The target is a Cdc37 Hsp90 binding domain-containing protein from Rotaria socialis: MVGMIVLRVVQQNQLNLEKYGKCLDFDKSQQILEENIVLVCQEAYDYLVRWSINIAMDDDFVGMARVSNQALVIEFILKLIKNKKDGTIECTKAFFRRILTDGRYREDFRSEHHMLEQHINKRAQQQNGTVEAEDEKD

The starting design is a 65-residue minibinder: DIEELFEEFEEFIKKNPNSEKVQQAFSAFLIALREIGVSDDKLEYIREEFDEKVKEIKEERKRRR

Computed backbone of the complex, before any changes:
Amino acid sequence: MVGMIVLRVVQQNQLNLEKYGKCLDFDKSQQILEENIVLVCQEAYDYLVRWSINIAMDDDFVGMARVSNQALVIEFILKLIKNKKDGTIECTKAFFRRILTDGRYREDFRSEHHMLEQHINKRAQQQNGTVEAEDEKD
Amino acid sequence: DIEELFEEFEEFIKKNPNSEKVQQAFSAFLIALREIGVSDDKLEYIREEFDEKVKEIKEERKRRR
């Protein structure tokens, strides 16, 4: 019974993550996260980054940029949660309000997104070469 | 129960050489565990166990090549 419940939840969360990851619109992105607040977590960020790597492995860099942007949104909200001690819904609203009104915040976001894209492309090249990258850990 | 699901993931890892798809599937699994109330400490333990299994499988493939 627990395995069947978990499988149903996994499938639903995958559908919502894919809807969210393909979203091009900040207003729609905010709606999806607020309706599915469980997605504001580190594991959803990890899911989207891994998905972006797979997209880049197929040389779809526009699709990679789209999905990785959505992953970074979650990471920024998670940073707000750590810093402000507000609830997840409140921090989600705060991120979307600030990204729309604060040019410096948007520039920080774009800079972080560029760095994430470089990391994703590096990982995608390593996987396409079939050589195990390296067993590096920080 | 969690051990049973983890055994199914082990077979998935062995069949799938693309580790990014394996990591993606595992992240979806962790989200589901978090949603049903599994604590952060248990999620970290499960993540560490998963990482060890992935390492073992990758090292076995390297030795055969």

The site on the target is mostly helical. It includes a stretch from Val2 to Leu17 rich in valines, a mixed nonpolar and charged stretch from Val38 to Met57, and Gln127. All structures and binding effects described here are computed predictions, not experimental measurements.

## Trial 1: Positions 28 and 35

The starting design has no reliably predicted place on the target, so what does A28L/E35Q in its second helix do? Predicted affinity is far higher, and this becomes the working design.

The binder now takes up a defined position. Its Leu28 packs against the target's Val10, Gln14 and Tyr47, while its Gln35 rests on Val9 and Val38 and hydrogen-bonds to Asn13. Leucine offers more nonpolar surface than alanine, and neutral glutamine should sit beside valines more comfortably than charged glutamate. Either change, or both, could be responsible.

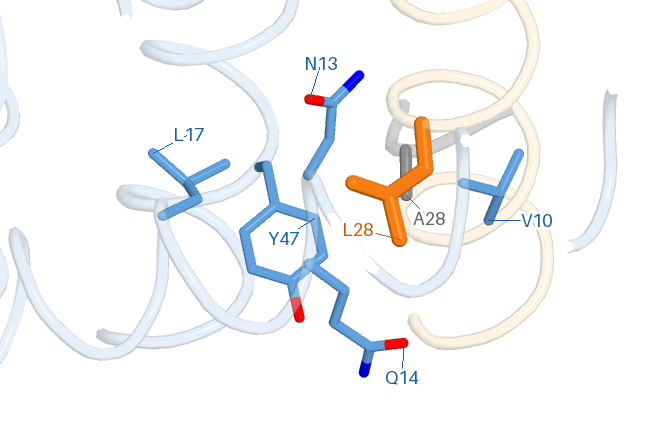
A28L is shown with the old side chain in gray, the new one in orange, and the target's Val10, Asn13, Gln14, Leu17 and Tyr47 in blue. Only one of the repeated predictions is pictured each time, with dashes for its possible hydrogen bonds; the description keeps to bonds found in a majority of the models.

## Trial 2: Position 27

What happens when S27D puts a negative charge on the same helix? The change is predicted to be harmful and is dropped.

The binder's Ser27 lies against the target's Glu43. Aspartate instead touches Tyr47, hydrogen-bonds to its backbone and forms a salt bridge with Arg50, but it also comes close to the target's Asp46. Repulsion between the two acids may offset the new bonds.

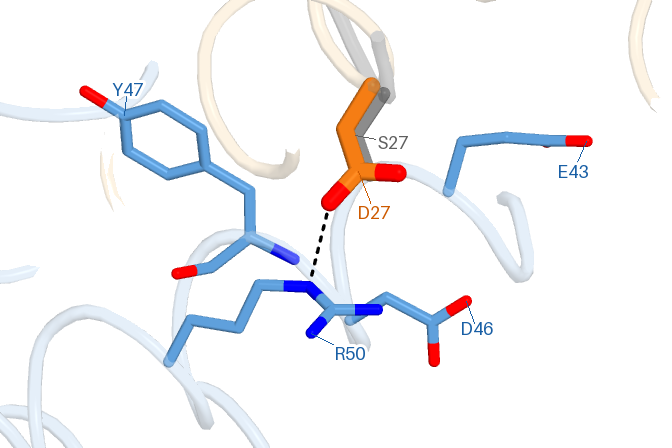
S27D is shown with the target's Glu43, Asp46, Tyr47 and Arg50.

## Trial 3: Position 30

How does a positive charge fare, with L30K? Predicted affinity is lower, so leucine stays.

Both side chains pack against the target's Glu43, and lysine adds a salt bridge to it. However, the binder's Arg47 loses its own bridge to that glutamate. The design seems to trade one ion pair for another while giving up a nonpolar side chain.

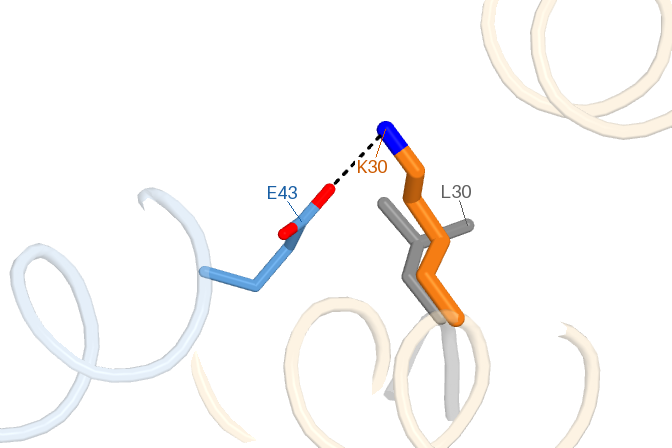
L30K is shown with the target's Glu43.

## Trial 4: Positions 20, 24 and 43

What comes of E20I/Q24M/L43R, which spans the second and third helices? The predicted effect is positive, and all three changes enter the working design.

The binder's Glu20 has salt bridges to the target's Arg50 and Arg123 and a hydrogen bond to Gln127. Ile20 gives these up and packs against Arg50, Ile53 and Gln127. The binder's Met24 keeps glutamine's contacts with Tyr47, Arg50 and Trp51 but loses a hydrogen bond to Asn54. Its Arg43 only grazes the target's Glu43, where leucine made no lasting contact, and its Arg34 gains contact with Cys41.

Exposed polar bonds compete with water, so covering aromatic rings and arginine's carbon chain with nonpolar groups may be worth more. The three contributions cannot be separated.

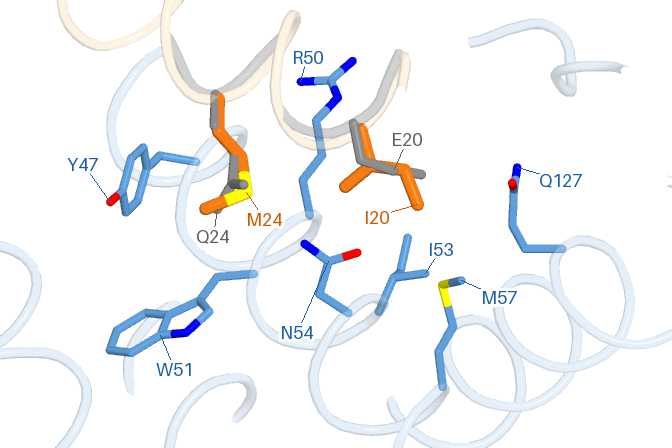
E20I/Q24M is shown with the target's Tyr47, Arg50, Trp51, Ile53, Asn54, Met57 and Gln127.

## Trial 5: Positions 23 and 35

What if Q23L/Q35N replaces two glutamines? The pair is expected to hurt and is not kept.

Locally, little is lost. The binder's Leu23 still lies on the target's Arg50 and adds a hydrogen bond through its own backbone, while Asn35 retains glutamine's partners. Elsewhere, despite some new contacts, the binder's Ile20 leaves Gln127, its Ile31 leaves Cys41, and its Arg34 loses a salt bridge to Glu43. The shorter asparagine may shift the helix, although neither change is tested alone.

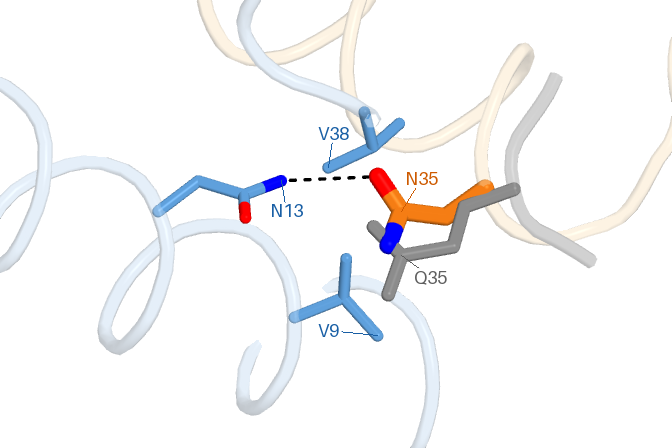
Q35N is shown with the target's Val9, Asn13 and Val38.

## Trial 6: Positions 20, 21 and 28

How does the design respond to I20F/K21R/L28Y? Predicted affinity is far lower, and the changes are discarded.

The binder can no longer be placed with confidence. In the working design, its Ile20 and Leu28 each fit among several target residues, whereas Lys21 merely brushes the target's Asn54. A rigid aromatic ring may be too bulky at 20 or 28, but no single change can be blamed.

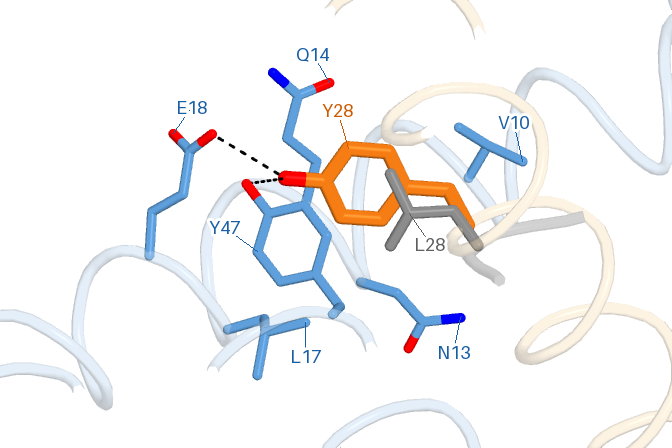
L28Y is shown with the target's Val10, Asn13, Gln14, Leu17, Glu18 and Tyr47.

## Trial 7: Positions 1, 5 and 23

What does D1S/L5A/Q23F do? It is predicted to be harmless but no improvement, so the working design stands.

The binder's Asp1 brushes the target's Val2, and its Leu5, in the first helix, rests on Gly3 and Val6. Neither serine nor alanine holds these contacts. Phe23 lies against the target's Arg50, as glutamine does. The lost contacts may matter little, or phenylalanine may be compensating.

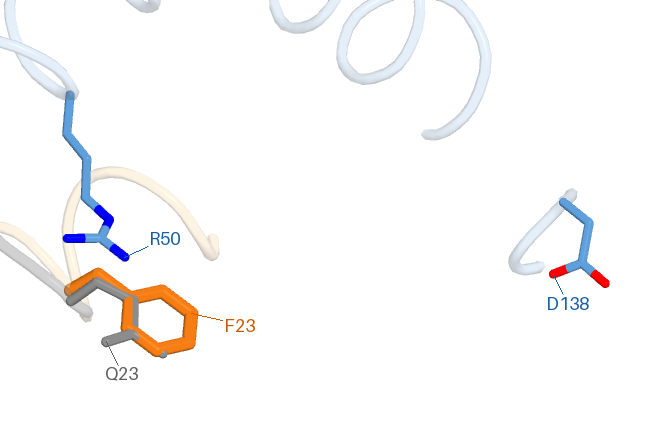
Q23F is shown with the target's Arg50 and Asp138.

## Trial 8: Position 35

What is the effect of an aromatic ring at 35, through Q35F? The predicted effect is negative, and glutamine remains.

Phenylalanine still packs against the target's Val9 and Val38 but cannot hydrogen-bond to Asn13. The binder's Ile31 and Arg34 gain packing, yet Arg34 loses its bridge to the target's Glu43, and the binder's Phe29 leaves Val6. Since asparagine keeps the hydrogen bond and also appears in a poorer design, glutamine's length may matter alongside its amide.

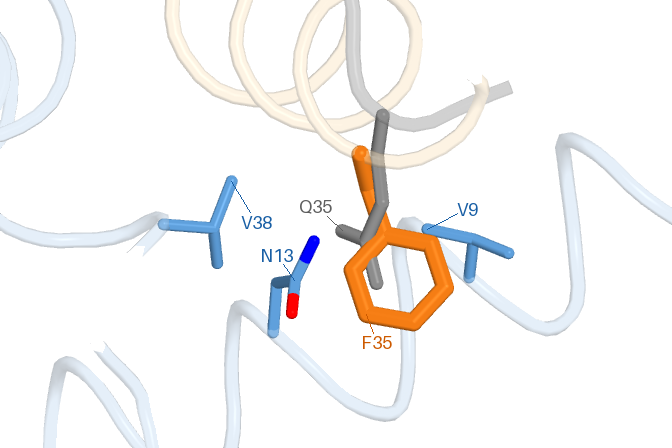
Q35F is shown with the target's Val9, Asn13 and Val38.

## Trial 9: Position 23

What does Q23F do alone? Predicted affinity is about the same, and the change is not adopted.

Either side chain rests on the target's Arg50. Aromatic rings can pair favorably with arginine, but no advantage appears here. This also suggests that phenylalanine is not masking a large loss in trial 7.

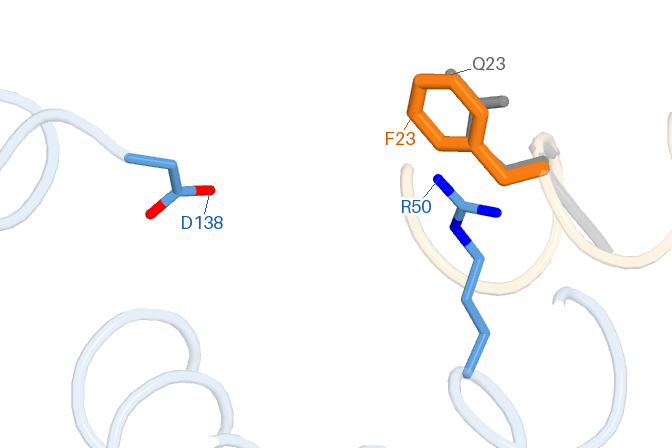
Q23F is shown with the target's Arg50 and Asp138.

## Trial 10: Position 31

Does removing one carbon matter, as in I31V? The change is expected to hurt and is rejected.

The binder's Ile31 sits among the target's Val38, Cys41, Glu43 and Ala44. Valine keeps the last two and touches Asn13, but no longer reaches Val38 or Cys41. The binder's Arg34 also loses its bridge to Glu43, and new hydrogen bonds from its Asn18 and Ser27 do not make up the difference. Isoleucine appears to fill this hollow better.

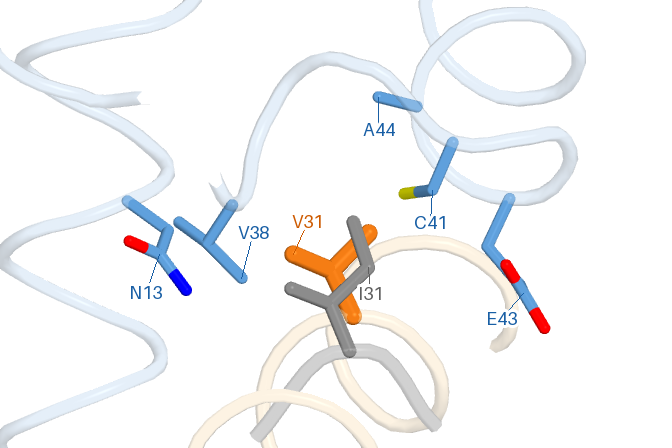
I31V is shown with the target's Asn13, Val38, Cys41, Glu43 and Ala44.

## Trial 11: Positions 19 and 31

What follows from two new amides, S19N/I31Q? The pair is predicted to be very harmful, and neither change is kept.

No dependable binding position remains. The binder's Ser19 has no lasting target contact to lose, whereas Gln31 would bring a polar group into the largely nonpolar hollow that isoleucine occupies. That makes position 31 the likelier cause, though an effect of Asn19 on the helix cannot be excluded.

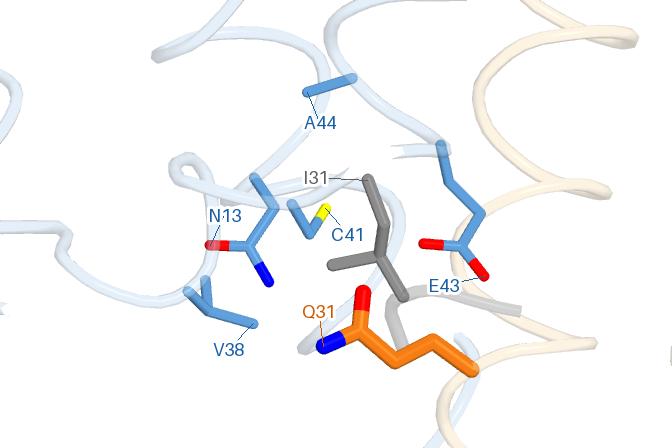
I31Q is shown with the target's Asn13, Val38, Cys41, Glu43 and Ala44.

## Trial 12: Positions 5 and 27

How does L5A/S27D fare in the present working design? The predicted effect is neutral, so nothing is carried forward.

The binder's Ala5 only skims the target's Gly3. Its Asp27, replacing a serine that touches Glu43 and Tyr47, again bonds to Arg50 and the Tyr47 backbone while crowding Asp46. The contacts do not explain why this costs less than in trial 2, though the surrounding sequence differs. Aspartate brings no gain in either setting.

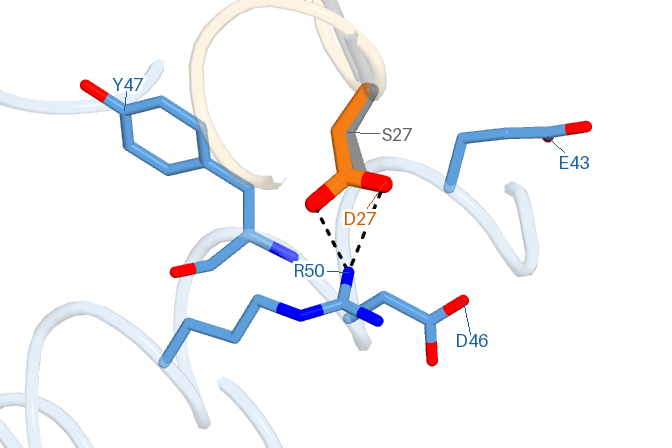
S27D is shown with the target's Glu43, Asp46, Tyr47 and Arg50.

## Trial 13: Positions 29 and 31

What happens with F29Q/I31V? Predicted affinity is lower, and the working design is unchanged.

The binder's Phe29 packs against the target's Val6, while glutamine only grazes Val6 and Val10. Val31 again loses Val38 and Cys41. The binder's Arg43 gains a bridge to the target's Glu43 as its Arg34 loses one. Because I31V is unfavorable alone, the cost of F29Q is uncertain.

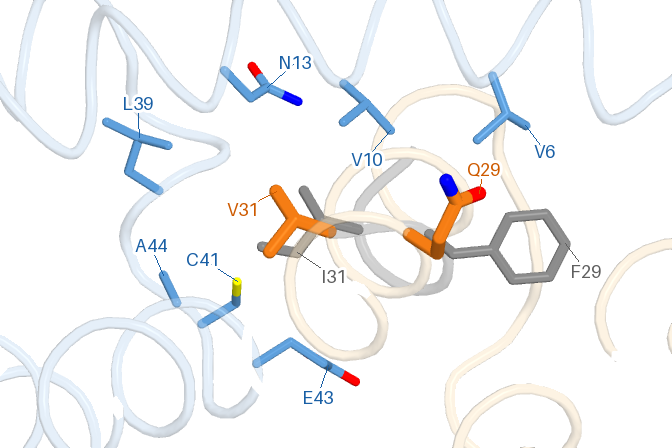
F29Q/I31V is shown with the target's Val6, Val10, Asn13, Leu39, Cys41, Glu43 and Ala44.

## Trial 14: Positions 28, 30 and 35

What does the combination L28S/L30K/Q35F produce? It is expected to hurt greatly and is set aside.

The binder's placement becomes uncertain. L30K and Q35F are each unfavorable alone, and small, polar serine probably cannot replace leucine's packing against the target's Val10, Gln14 and Tyr47. Every design tried without Leu28 lacks a reliable placement, though each has other differences too.

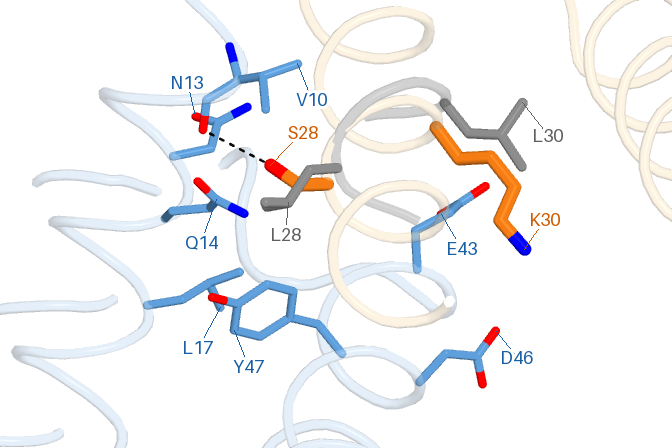
L28S/L30K is shown with the target's Val10, Asn13, Gln14, Leu17, Glu43, Asp46 and Tyr47.

## Trial 15: Position 19

What does S19L do near the start of the second helix? It is predicted to be helpful and joins the working design.

Neither serine nor leucine makes lasting contact with the target, so the contacts offer no explanation. Leucine generally favors helices more than serine does and might steady this one, but that is conjecture.

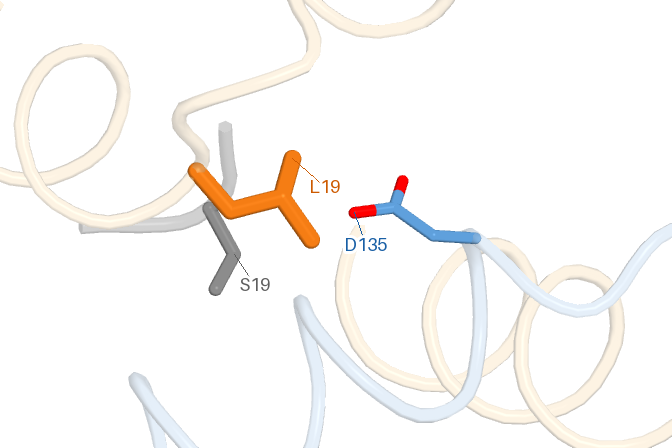
S19L is shown with the target's Asp135.

## Trial 16: Position 31

Is leucine interchangeable with its isomer in I31L? The predicted effect is negative, so isoleucine stays.

Leucine touches the target's Asn13 and Glu43 but misses Val38, Cys41 and Ala44. The binder's Ser27 and Leu30 leave Glu43, and its Arg34 loses a hydrogen bond to the Val38 backbone, although new contacts form with the target's Arg50 and Asn54. Together with valine's result, this suggests that the hollow selects for both size and branching.

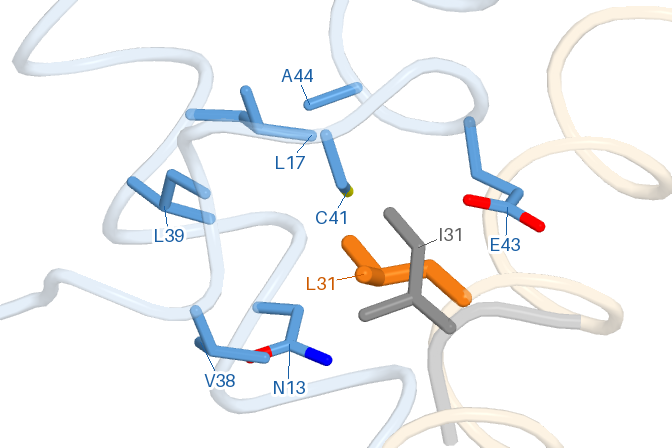
I31L is shown with the target's Asn13, Leu17, Val38, Leu39, Cys41, Glu43 and Ala44.

## Trial 17: Positions 29, 32 and 65

What results from F29I/A32G/R65G? The set is predicted to be harmful and is left behind.

The binder's Ile29 gives up phenylalanine's packing on the target's Val6 and just brushes Val10. Gly32 barely reaches Val9 and Asn13, whereas alanine sits against Val9. The binder's Leu5 also loses Gly3, while position 65 has no lasting contact either way. Thinner packing on the valines, or glycine loosening the helix, could explain the decline.

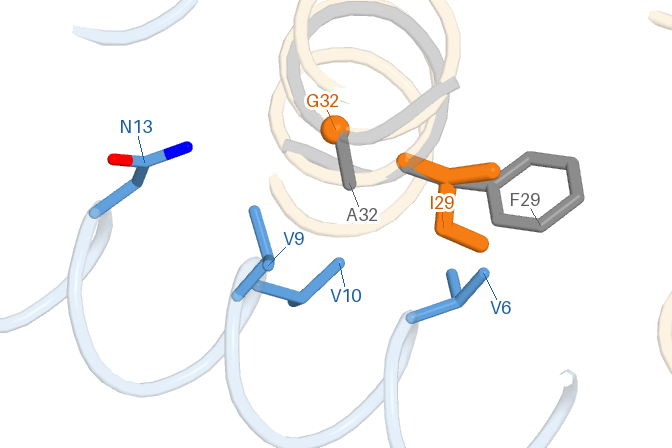
F29I/A32G is shown with the target's Val6, Val9, Val10 and Asn13.

## Trial 18: Positions 1 and 5

What does D1S/L5A do without Q23F? Predicted affinity is essentially unchanged, and the pair is not adopted.

The binder's Ser1 grazes the target's Val2, as aspartate does, while Ala5 loses leucine's packing on Gly3 and Val6. In line with trials 7 and 12, this edge of the interface seems to contribute little.

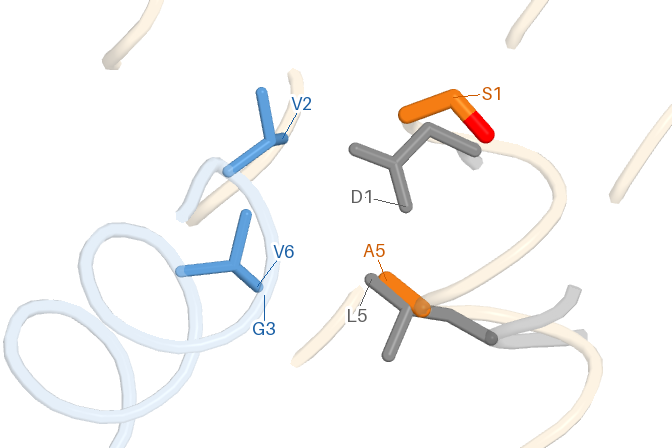
D1S/L5A is shown with the target's Val2, Gly3 and Val6.

## The resulting design

The best design overall comes from trial 15 and carries S19L/E20I/Q24M/A28L/E35Q/L43R: DIEELFEEFEEFIKKNPNLIKVQMAFSLFLIALRQIGVSDDKREYIREEFDEKVKEIKEERKRRR

Its predicted affinity is far higher than that of the starting design, and its interface is modelled with confidence.

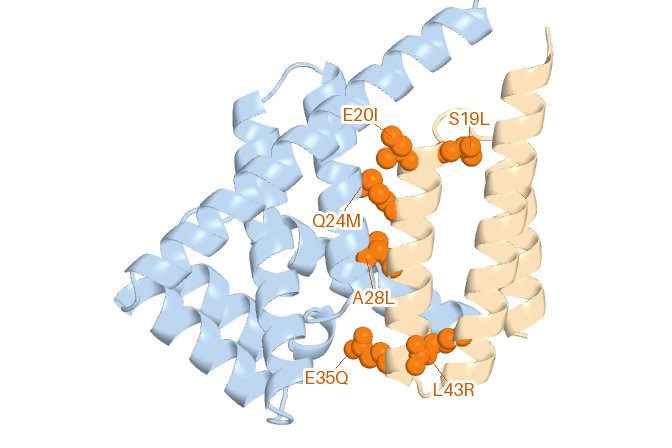
The whole final complex is shown with the target in pale blue, the binder in pale orange, and side chains that differ from the start as orange spheres.

## What this target wants

The predictions favor an interface carried by the binder's second helix. At its center, they favor Leu28 against the target's Val10, Gln14 and Tyr47, and Ile31 among Val38, Cys41, Glu43 and Ala44. At one end, the binder's nonpolar Ile20 and Met24 cover the region around the target's Tyr47, Arg50, Trp51 and Gln127. At the other, its Gln35 supplies a long, neutral amide that reaches Asn13.

Around this core, the favored design keeps Phe29 and Ala32 on the target's valines, a small, neutral Ser27, Leu30 beside Glu43, and Arg34 bridging to Glu43. Leu19 is preferred to serine without steady target contact, while binder positions 1, 5 and 23 appear more forgiving.

The predictions argue against shrinking or reshaping Ile31 and against phenylalanine at 35. Less certainly, they disfavor a polar side chain at 31 and serine or tyrosine at 28. Charges added at 27 or 30 form salt bridges without raising predicted affinity, so close nonpolar fit that preserves the existing polar bonds is the better guide.